Designing an antibody Fv against a ferredoxin subunit

A phenylalanine on a strand of the target, a non-heme iron oxygenase ferredoxin subunit, meets both chains of the starting antibody Fv. Every structure and binding effect described here is predicted by computation, and none is measured.

The target sequence is: MEPIAVAKVREIPPGHARVVVVAGRPVAVFNVDGTFYATDNTCLHRAGPIGEGFLEGDVITCPMHGWQYDVKSGQSFMNPAARLRTYRVLVEGDDVKIVP

The starting Fv is: VH: QVQLQQSDAELVKPGASVKISCKASGYTFTKFRMHWVKQKPEQGLEWIGYISPKDGKTKYNEKFKGKATLTADKSSSTAYMQLNSLTSEDSAVYFCKMSALGYWGQGTTLTVSS VL: DIVMTQSQKFMSTSLGNRVSVTCKASQNVRKFLAWFQQKPGQSPKTLIYSASTRFSGVPDRFTGSGSGTDFTLTINNVQSEDLAEYFCQQLYRTPYTFGGGTKLEIK

Here is the predicted structure of the unmutated complex.
């Protein structure tokens, strides 16, 4: 699948996350100290919007009920068996791109 | 159950240094930043900085650069804050805090006697 | 630095009433705002994060609202144990600055 441009680098400052749309689906994008990561945006607890949450280091806290995930692996801290799908992220010039 | 146990109150002389400890339990120590906060009765709460115990990376409030040094020991799940060149302005209660959103330690009172 | 202002230093109310504590940011902090409660002689406790999300164990009579620069903590049906000082803190950009606090008195 070809990478899809979803945001400008400046729109997601370090330590922040943003919800974007990739092939019709919501994806959360995270800027962890200048490196970008991405996961499904749907929290595995009660479908809260992950990318609207609080990012601290490589931990995202869902804003609905506070489930926490490692943004690099998608691993839930609340349920070791639960894992968000992750996506490959490319930065080309000023564009953040996601491989579907 | 998350617990942050801080070291006991300190009474020190001006010019000395002190190292306050914060022992964490009930969560994966290396996965969350440890924040430090200063509280003075008339000046409220001030954020000092944080440390990422995984790799030792820190971020400081510029006001506390040179005053505070944050470290962490992964093997003992303990974070430390060293305060240098103490003056009466450093007399305060100091808190450690698990994550920006998480639990607070019980506080360590520092008294710098003149 | 982003300055957080709690214009009400003291508030007084009666049991069962509704009170609102306000917090203003000098810059847009989006929804990255937390509220803390500190009872006399105790460490602060987290009440609200992300402007409106209650921390674990916090009664639903505590609600947070707002975004951008203007934020409100609302305490419905005030109870005697709500006697405390309430602080906001922005978590958008370091240094993570606090408001000056609002002391809530009962009666």
């Amino acid at each position: 699948m070809e990478p899809i441009a979803v945001a400008k680098v400046r729109e997601i400052p370090p330590g922040h996350a943003r919800v974007v749309v990739v092939a019709g689906r919501p994806v959360a994008v995270f800027n962890v100290d200048g490196t970008f990561y991405a996961t499904d945006n749907t929290c595995l607890h009660r479908a809260g919007p992950i990318g609207e949450g609080f990012l601290e280091g490589d931990v995202i806290t869902c804003p609905m009920h506070g489930w926490q995930y490692d943004v690099k692996s998608g691993q839930s801290f609340m349920n070791p068996a639960a894992r968000l799908r992750t996506y490959r992220v490319l930065v080309e010039g000023d564009d953040v791109k996601i491989v579907p | 159950q998350v617990q942050l146990q801080q070291s006991d109150a300190e009474l020190v002389k001006p010019g000395a240094s002190v190292k306050i400890s914060c022992k964490a339990s009930g969560y994966t120590f290396t996965k969350f930043r440890m924040h430090w906060v200063k509280q003075k009765p008339e000046q409220g709460l001030e954020w000092i900085g944080y440390i990422s115990p995984k790799d030792g990376k820190t971020k400081y409030n510029e006001k506390f650069k040179g005053k505070a040094t944050l470290t962490a020991d992964k093997s003992s799940s303990t974070a430390y804050m060293q305060l240098n060149s103490l003056t009466s302005e450093d007399s305060a209660v100091y808190f450690c805090k698990m994550s920006a959103l998480g639990y607070w330690g019980q506080g360590t009172t520092l008294t710098v006697s003149s | 630095d982003i300055v957080m202002t709690q214009s009400q230093k003291f508030m007084s109310t009666s049991l069962g009433n509704r009170v609102s504590v306000t917090c203003k940011a000098s810059q847009n902090v989006r929804k990255f705002l937390a509220w803390f409660q500190q009872k006399p002689g105790q460490s602060p406790k987290t009440l609200i994060y992300s402007a409106s999300t209650r921390f674990s164990g916090v009664p639903d009579r505590f609600t947070g609202s707002g975004s951008g620069t203007d934020f409100t903590l609302t305490i419905n049906n005030v109870q005697s144990e709500d006697l405390a000082e309430y602080f906001c803190q922005q978590l958008y950009r370091t240094p993570y600055t606090f408001g000056g606090g609002t002391k809530l008195e009962i009666k």

That phenylalanine is F54. Antibody residues are marked heavy or light and numbered sequentially along each chain; unmarked residues are the target's. Each variant is compared with the baseline, the best design so far.

What happens with heavy L101I and light R93N? The CDR-H3 leucine lies against F54 and T61, while the CDR-L3 arginine has no lasting contact. Predicted affinity rises, and both substitutions enter the baseline. Heavy I101 keeps the same partners and light N93 grazes H16. A better hydrophobic fit or the removal of an idle charge could be responsible.

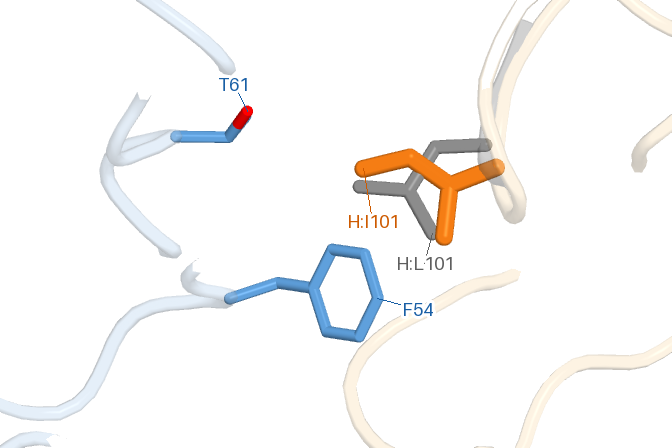
Heavy L101I beside F54 and T61, with the old side chain gray, the new one orange and target residues blue. These views use one predicted model apiece and draw its polar contacts as dashes; the text follows the consensus of the predictions, so the two can differ.

How does light L91T fare, in place of a CDR-L3 leucine resting on F54? Predicted binding is about the same, so the baseline stays. Threonine still reaches the ring, suggesting that a smaller side chain suffices.

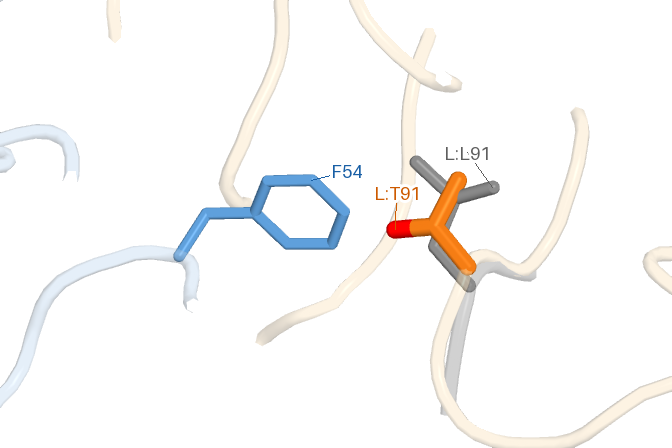
Light L91T beside F54.

What about light F32L with light N93E? The CDR-L1 phenylalanine leans on F54, and the asparagine grazes H16. The pair makes little difference in silico and is not kept. Leucine only brushes H16 and F54, glutamate finds no stable partner, and light R30 now sits near the like-charged R18.

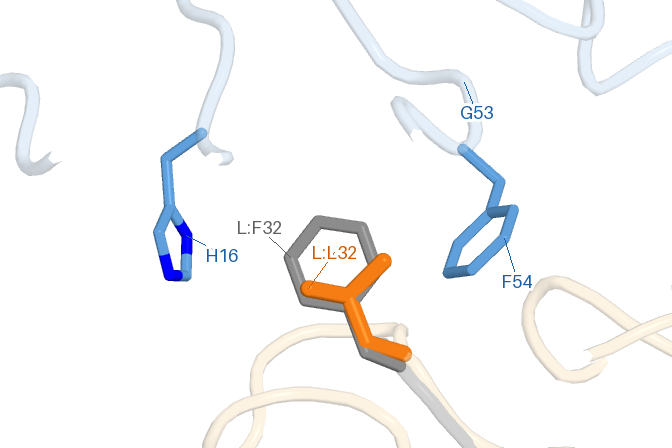
Light F32L with H16, G53 and F54.

Suppose the same ring against F54 becomes a polar amide, through light F32Q alone? Predicted affinity holds level, and the baseline stands. Glutamine merely skims G53 and F54, so the ring's contact seems to contribute little.

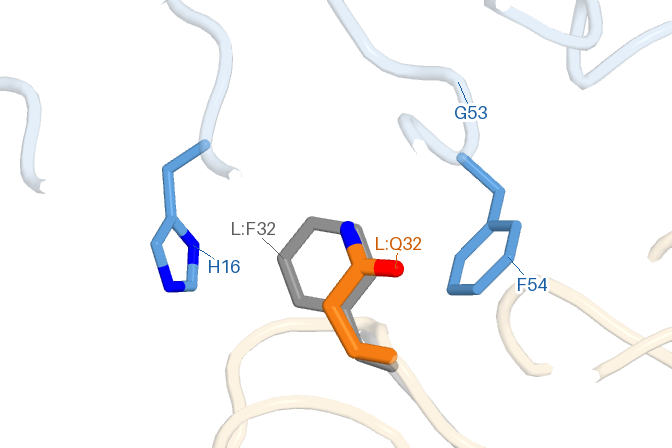
Light F32Q with H16, G53 and F54.

What do heavy F32I and heavy A100G do together? The CDR-H1 phenylalanine covers V59, Q68 and F77; the CDR-H3 alanine touches F54 and hydrogen-bonds to E56 through its backbone. Predicted binding is far weaker, and both are dropped. Isoleucine only brushes Q68, while glycine keeps the backbone bond but loses F54. Either loss of nonpolar contact could be costly.

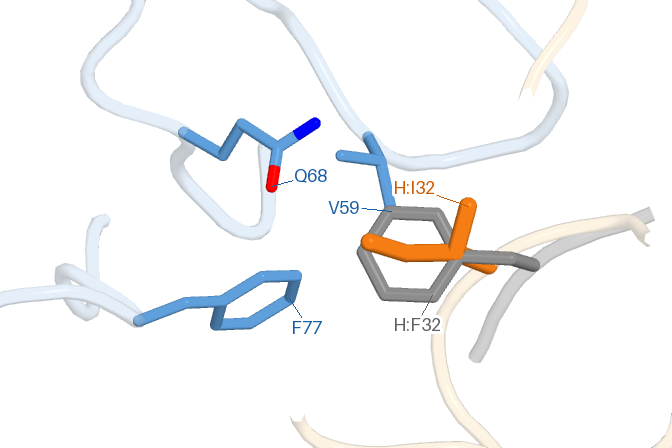
Heavy F32I with V59, Q68 and F77.

And if heavy F32Y alone replaces that ring over V59, Q68 and F77? This variant outperforms in silico and becomes the baseline. Tyrosine gives up V59 but stays against Q68 and F77, and it hydrogen-bonds to Q68. The gain probably comes from adding a polar bond while keeping an aromatic face.

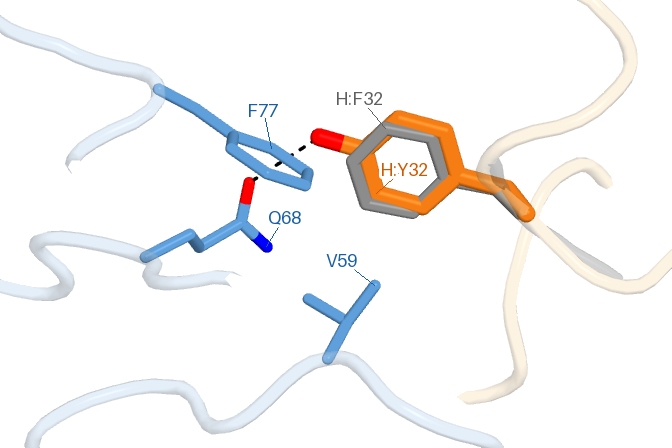
Heavy F32Y with V59, Q68 and F77.

What follows from heavy Y32N with light Y49E? The first tyrosine holds Q68 and F77, and the second, in the framework, rests on T61. Predicted affinity falls sharply, so both tyrosines stay. Asparagine just skims V59, Q68 and F77, and glutamate just skims T61 and C62. Shorter polar side chains apparently cannot cover these surfaces, though the cost cannot be divided between them.

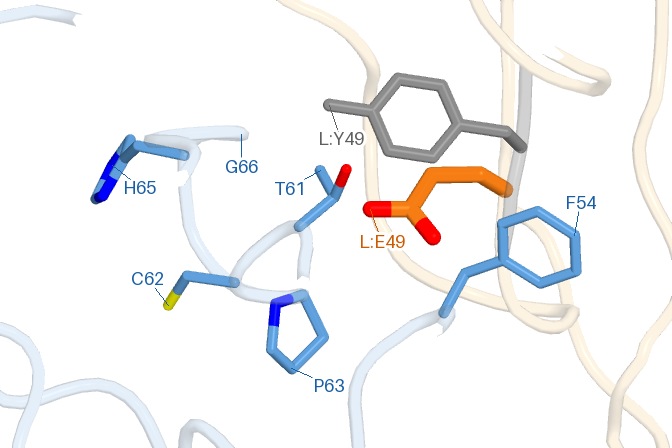
Light Y49E with F54, T61, P63 and their neighbors.

How does light F32L behave alongside light Y92I? The phenylalanine contacts F54, while the CDR-L3 tyrosine lies against H16 and bonds to it through the backbone. The variant is expected to be a weaker binder and is set aside. Leucine again makes only glancing contact; isoleucine touches H16 without the hydrogen bond. Since light F32L was tolerated in another pairing, suspicion falls on light Y92I, without proof.

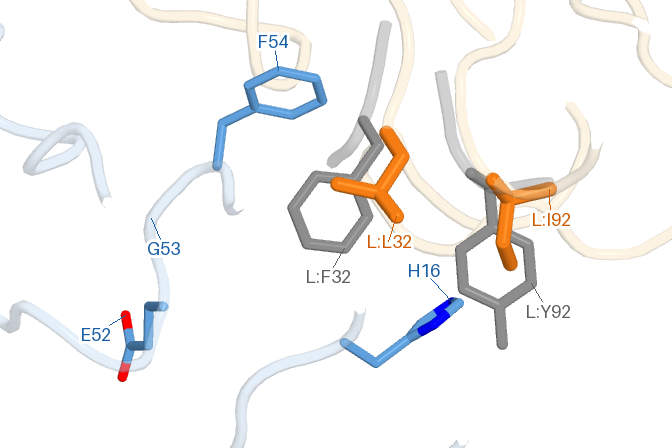
Light F32L and Y92I with H16, E52, G53 and F54.

Where do heavy K31R and light R30E lead? The CDR-H1 lysine lies on F77, and the CDR-L1 arginine grazes H16 and A17. Predicted binding is stronger, and both are carried forward. Heavy R31 keeps F77, light E30 forms a salt bridge with R18, and heavy K54 no longer sits near the like-charged K72. The charge reversal is a plausible cause, although it is not tested alone.

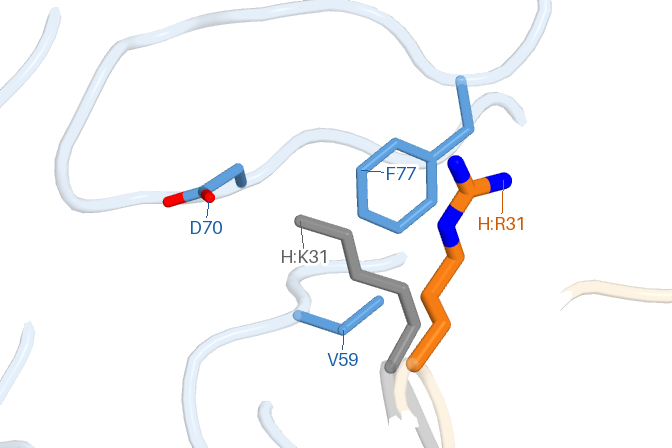
Heavy K31R with V59, D70 and F77.

What comes of light N93H, given that the asparagine hydrogen-bonds to H16 in this baseline? Predicted affinity is essentially unchanged, and asparagine stays. Histidine makes no persistent contact, so that bond appears dispensable.

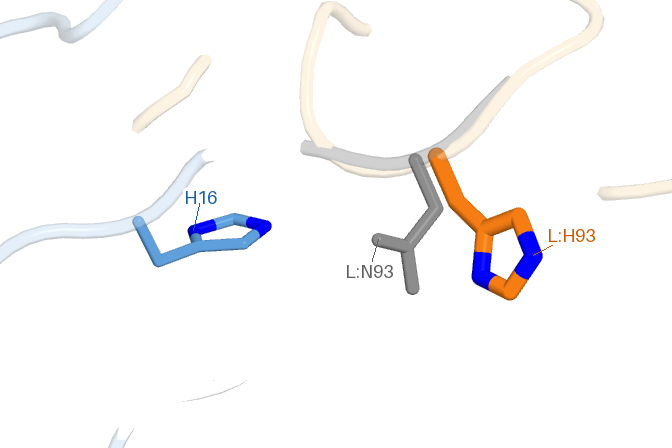
Light N93H beside H16.

How does light F32Y, adding a hydroxyl to the ring on F54, turn out? It is computed to be unfavorable and is discarded. Tyrosine keeps F54 and adds both contact and a hydrogen bond with H16. These contacts do not explain the loss.

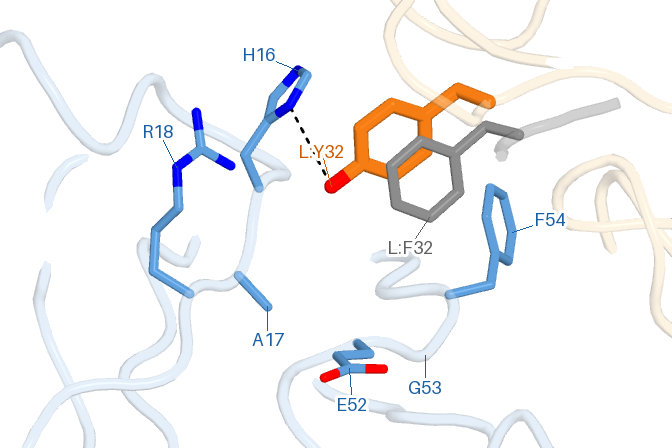
Light F32Y with H16, R18, F54 and their neighbors.

What about light Y49F with light S50Y? The tyrosine sits on T61, and the CDR-L2 serine grazes F54. The pair underperforms in silico and is not adopted. Phenylalanine touches T61 and G66, while the new tyrosine meets E52 and P63 and bonds to the E52 backbone. Added bulk or the missing hydroxyl might hurt, but the contacts leave the cause open.

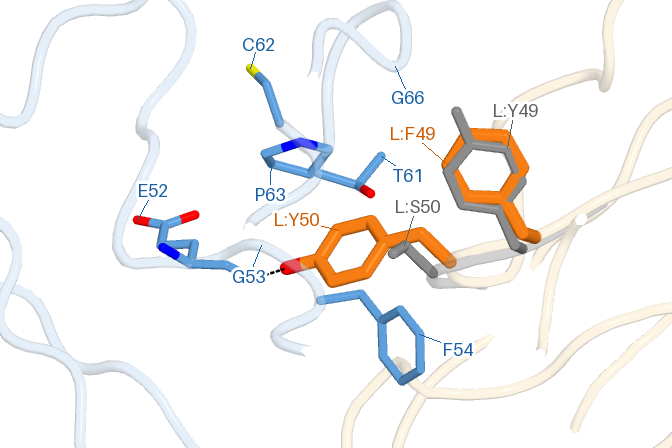
Light Y49F and S50Y with E52, F54, T61, P63 and their neighbors.

What happens under heavy Y32E and light E30R? The tyrosine engages Q68 and F77, and the glutamate pairs with R18. Predicted binding is much weaker, leaving the baseline in place. Heavy E32 loses the ring's contacts and puts a negative charge near E56, light R30 forfeits the salt bridge, and heavy K54 is again near K72. Lost contact and repulsion probably add up.

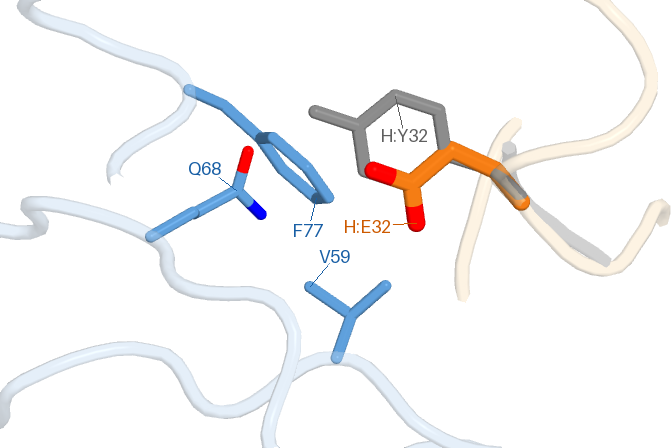
Heavy Y32E with V59, Q68 and F77.

How do heavy S99H and light L91F fare? The CDR-H3 serine hydrogen-bonds to E56, and the leucine touches F54. Predicted affinity falls, and neither is kept. Histidine presses on F54 and E56 without the hydrogen bond, while phenylalanine still meets F54. Despite some new contacts elsewhere, the lost bond or crowding around F54 may account for the drop.

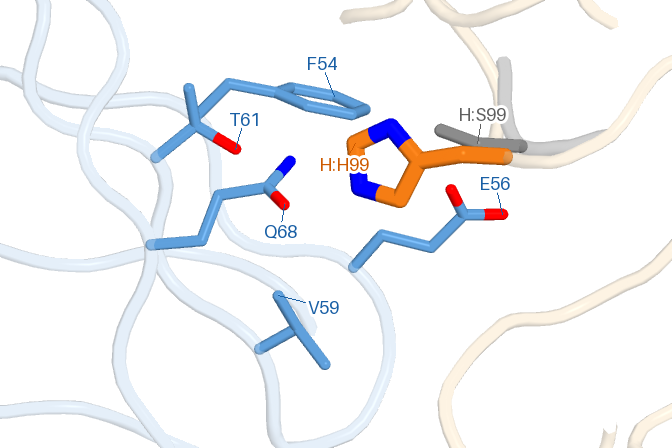
Heavy S99H with F54, E56, V59, T61 and Q68.

Consider heavy R31G with heavy A100F: what results? The arginine rests on F77, and the alanine touches F54 while its backbone bonds to E56. The variant is expected to be a far weaker binder and is rejected. Glycine only skims V59 and F77. Phenylalanine lies against F54 and E56 and keeps the backbone bond, but heavy S99 loses its bond to E56. The ring may disturb the loop, though the missing arginine could also matter.

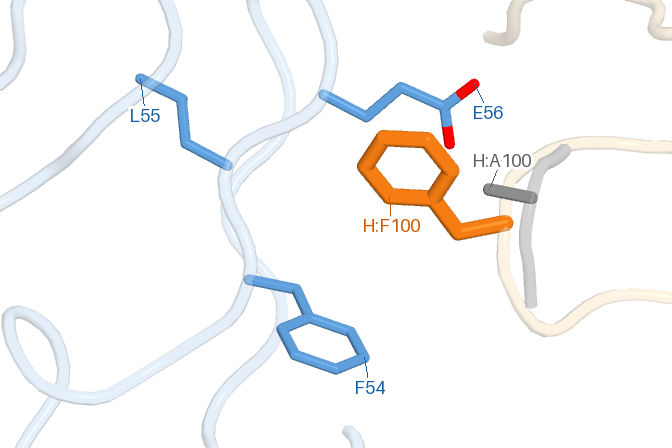
Heavy A100F with F54, L55 and E56.

What does light T94Y do at a CDR-L3 position with no regular target contact? Predicted binding hardly moves, and threonine remains. Tyrosine finds no partner either, presumably because the position lies away from the target.

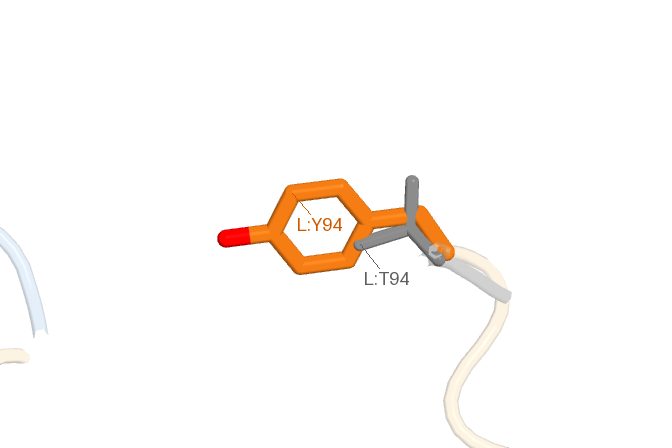
Light T94Y, with no target residue close enough to be drawn.

And heavy A100R alone, replacing the alanine between F54 and E56? It is computed to be strongly unfavorable, so alanine stays. Arginine keeps the old contacts, forms a salt bridge with E56 and bonds to the L55 backbone, yet heavy I101 loses T61. A long side chain may displace the loop. The glycine and phenylalanine variants are also consistent with a close fit around alanine.

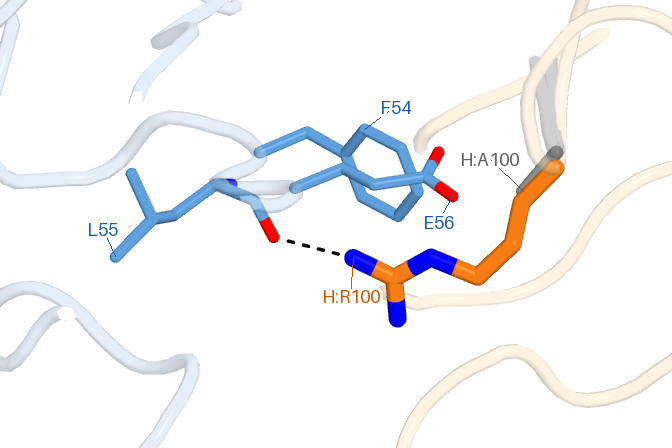
Heavy A100R with F54, L55 and E56.

What is the effect of heavy R33T, where a CDR-H1 arginine lies along E56? The variant underperforms in silico and is not retained. Threonine touches and hydrogen-bonds to E56, and heavy K57 gains a salt bridge with D33. The contacts offer no clear reason, though losing a positive charge beside E56 may matter.

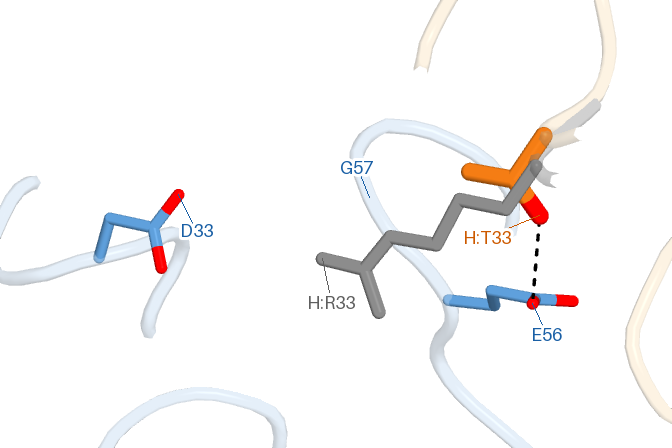
Heavy R33T with D33, E56 and G57.

The best design overall carries heavy K31R, F32Y and L101I with light R30E and R93N. It far outperforms the starting Fv in silico, and its interface is predicted with confidence.

Its sequence is: VH: QVQLQQSDAELVKPGASVKISCKASGYTFTRYRMHWVKQKPEQGLEWIGYISPKDGKTKYNEKFKGKATLTADKSSSTAYMQLNSLTSEDSAVYFCKMSAIGYWGQGTTLTVSS VL: DIVMTQSQKFMSTSLGNRVSVTCKASQNVEKFLAWFQQKPGQSPKTLIYSASTRFSGVPDRFTGSGSGTDFTLTINNVQSEDLAEYFCQQLYNTPYTFGGGTKLEIK

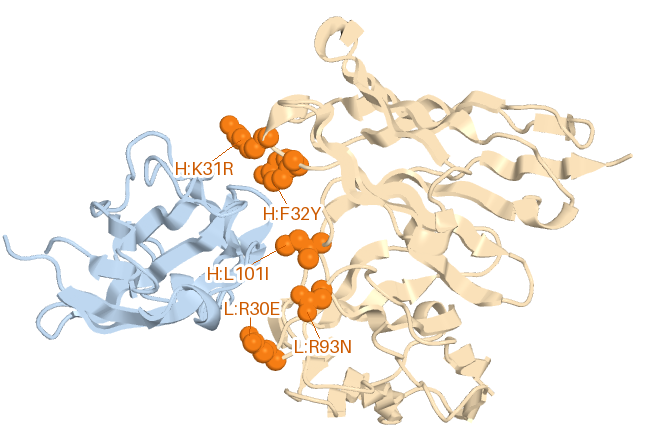
The final complex, with the target pale blue, the binder pale orange and side chains that differ from the start as orange spheres.

What, then, does this target want? The predictions favor a compact CDR-H3 at F54 and E56: a small hydrogen-bonding serine at heavy 99, alanine at heavy 100, and an aliphatic side chain at heavy 101 that also reaches T61. Heavy H35 bonds to E56, and heavy 33 does better as arginine than as threonine. The Q68 and F77 patch favors tyrosine at heavy 32, with a long side chain at heavy 31. On the light chain, the favored design places an acid at 30 opposite R18 and keeps tyrosines at 49 and 92 against T61 and H16.

Light 93 and 94 appear tolerant, and light 32 and 91 accept smaller residues. The predictions discourage bulk at heavy 100, losing the ring at heavy 32, tyrosine at light 32 and like charges near E56. Extra contacts alone are a poor guide, since several variants gain them while predicted affinity falls.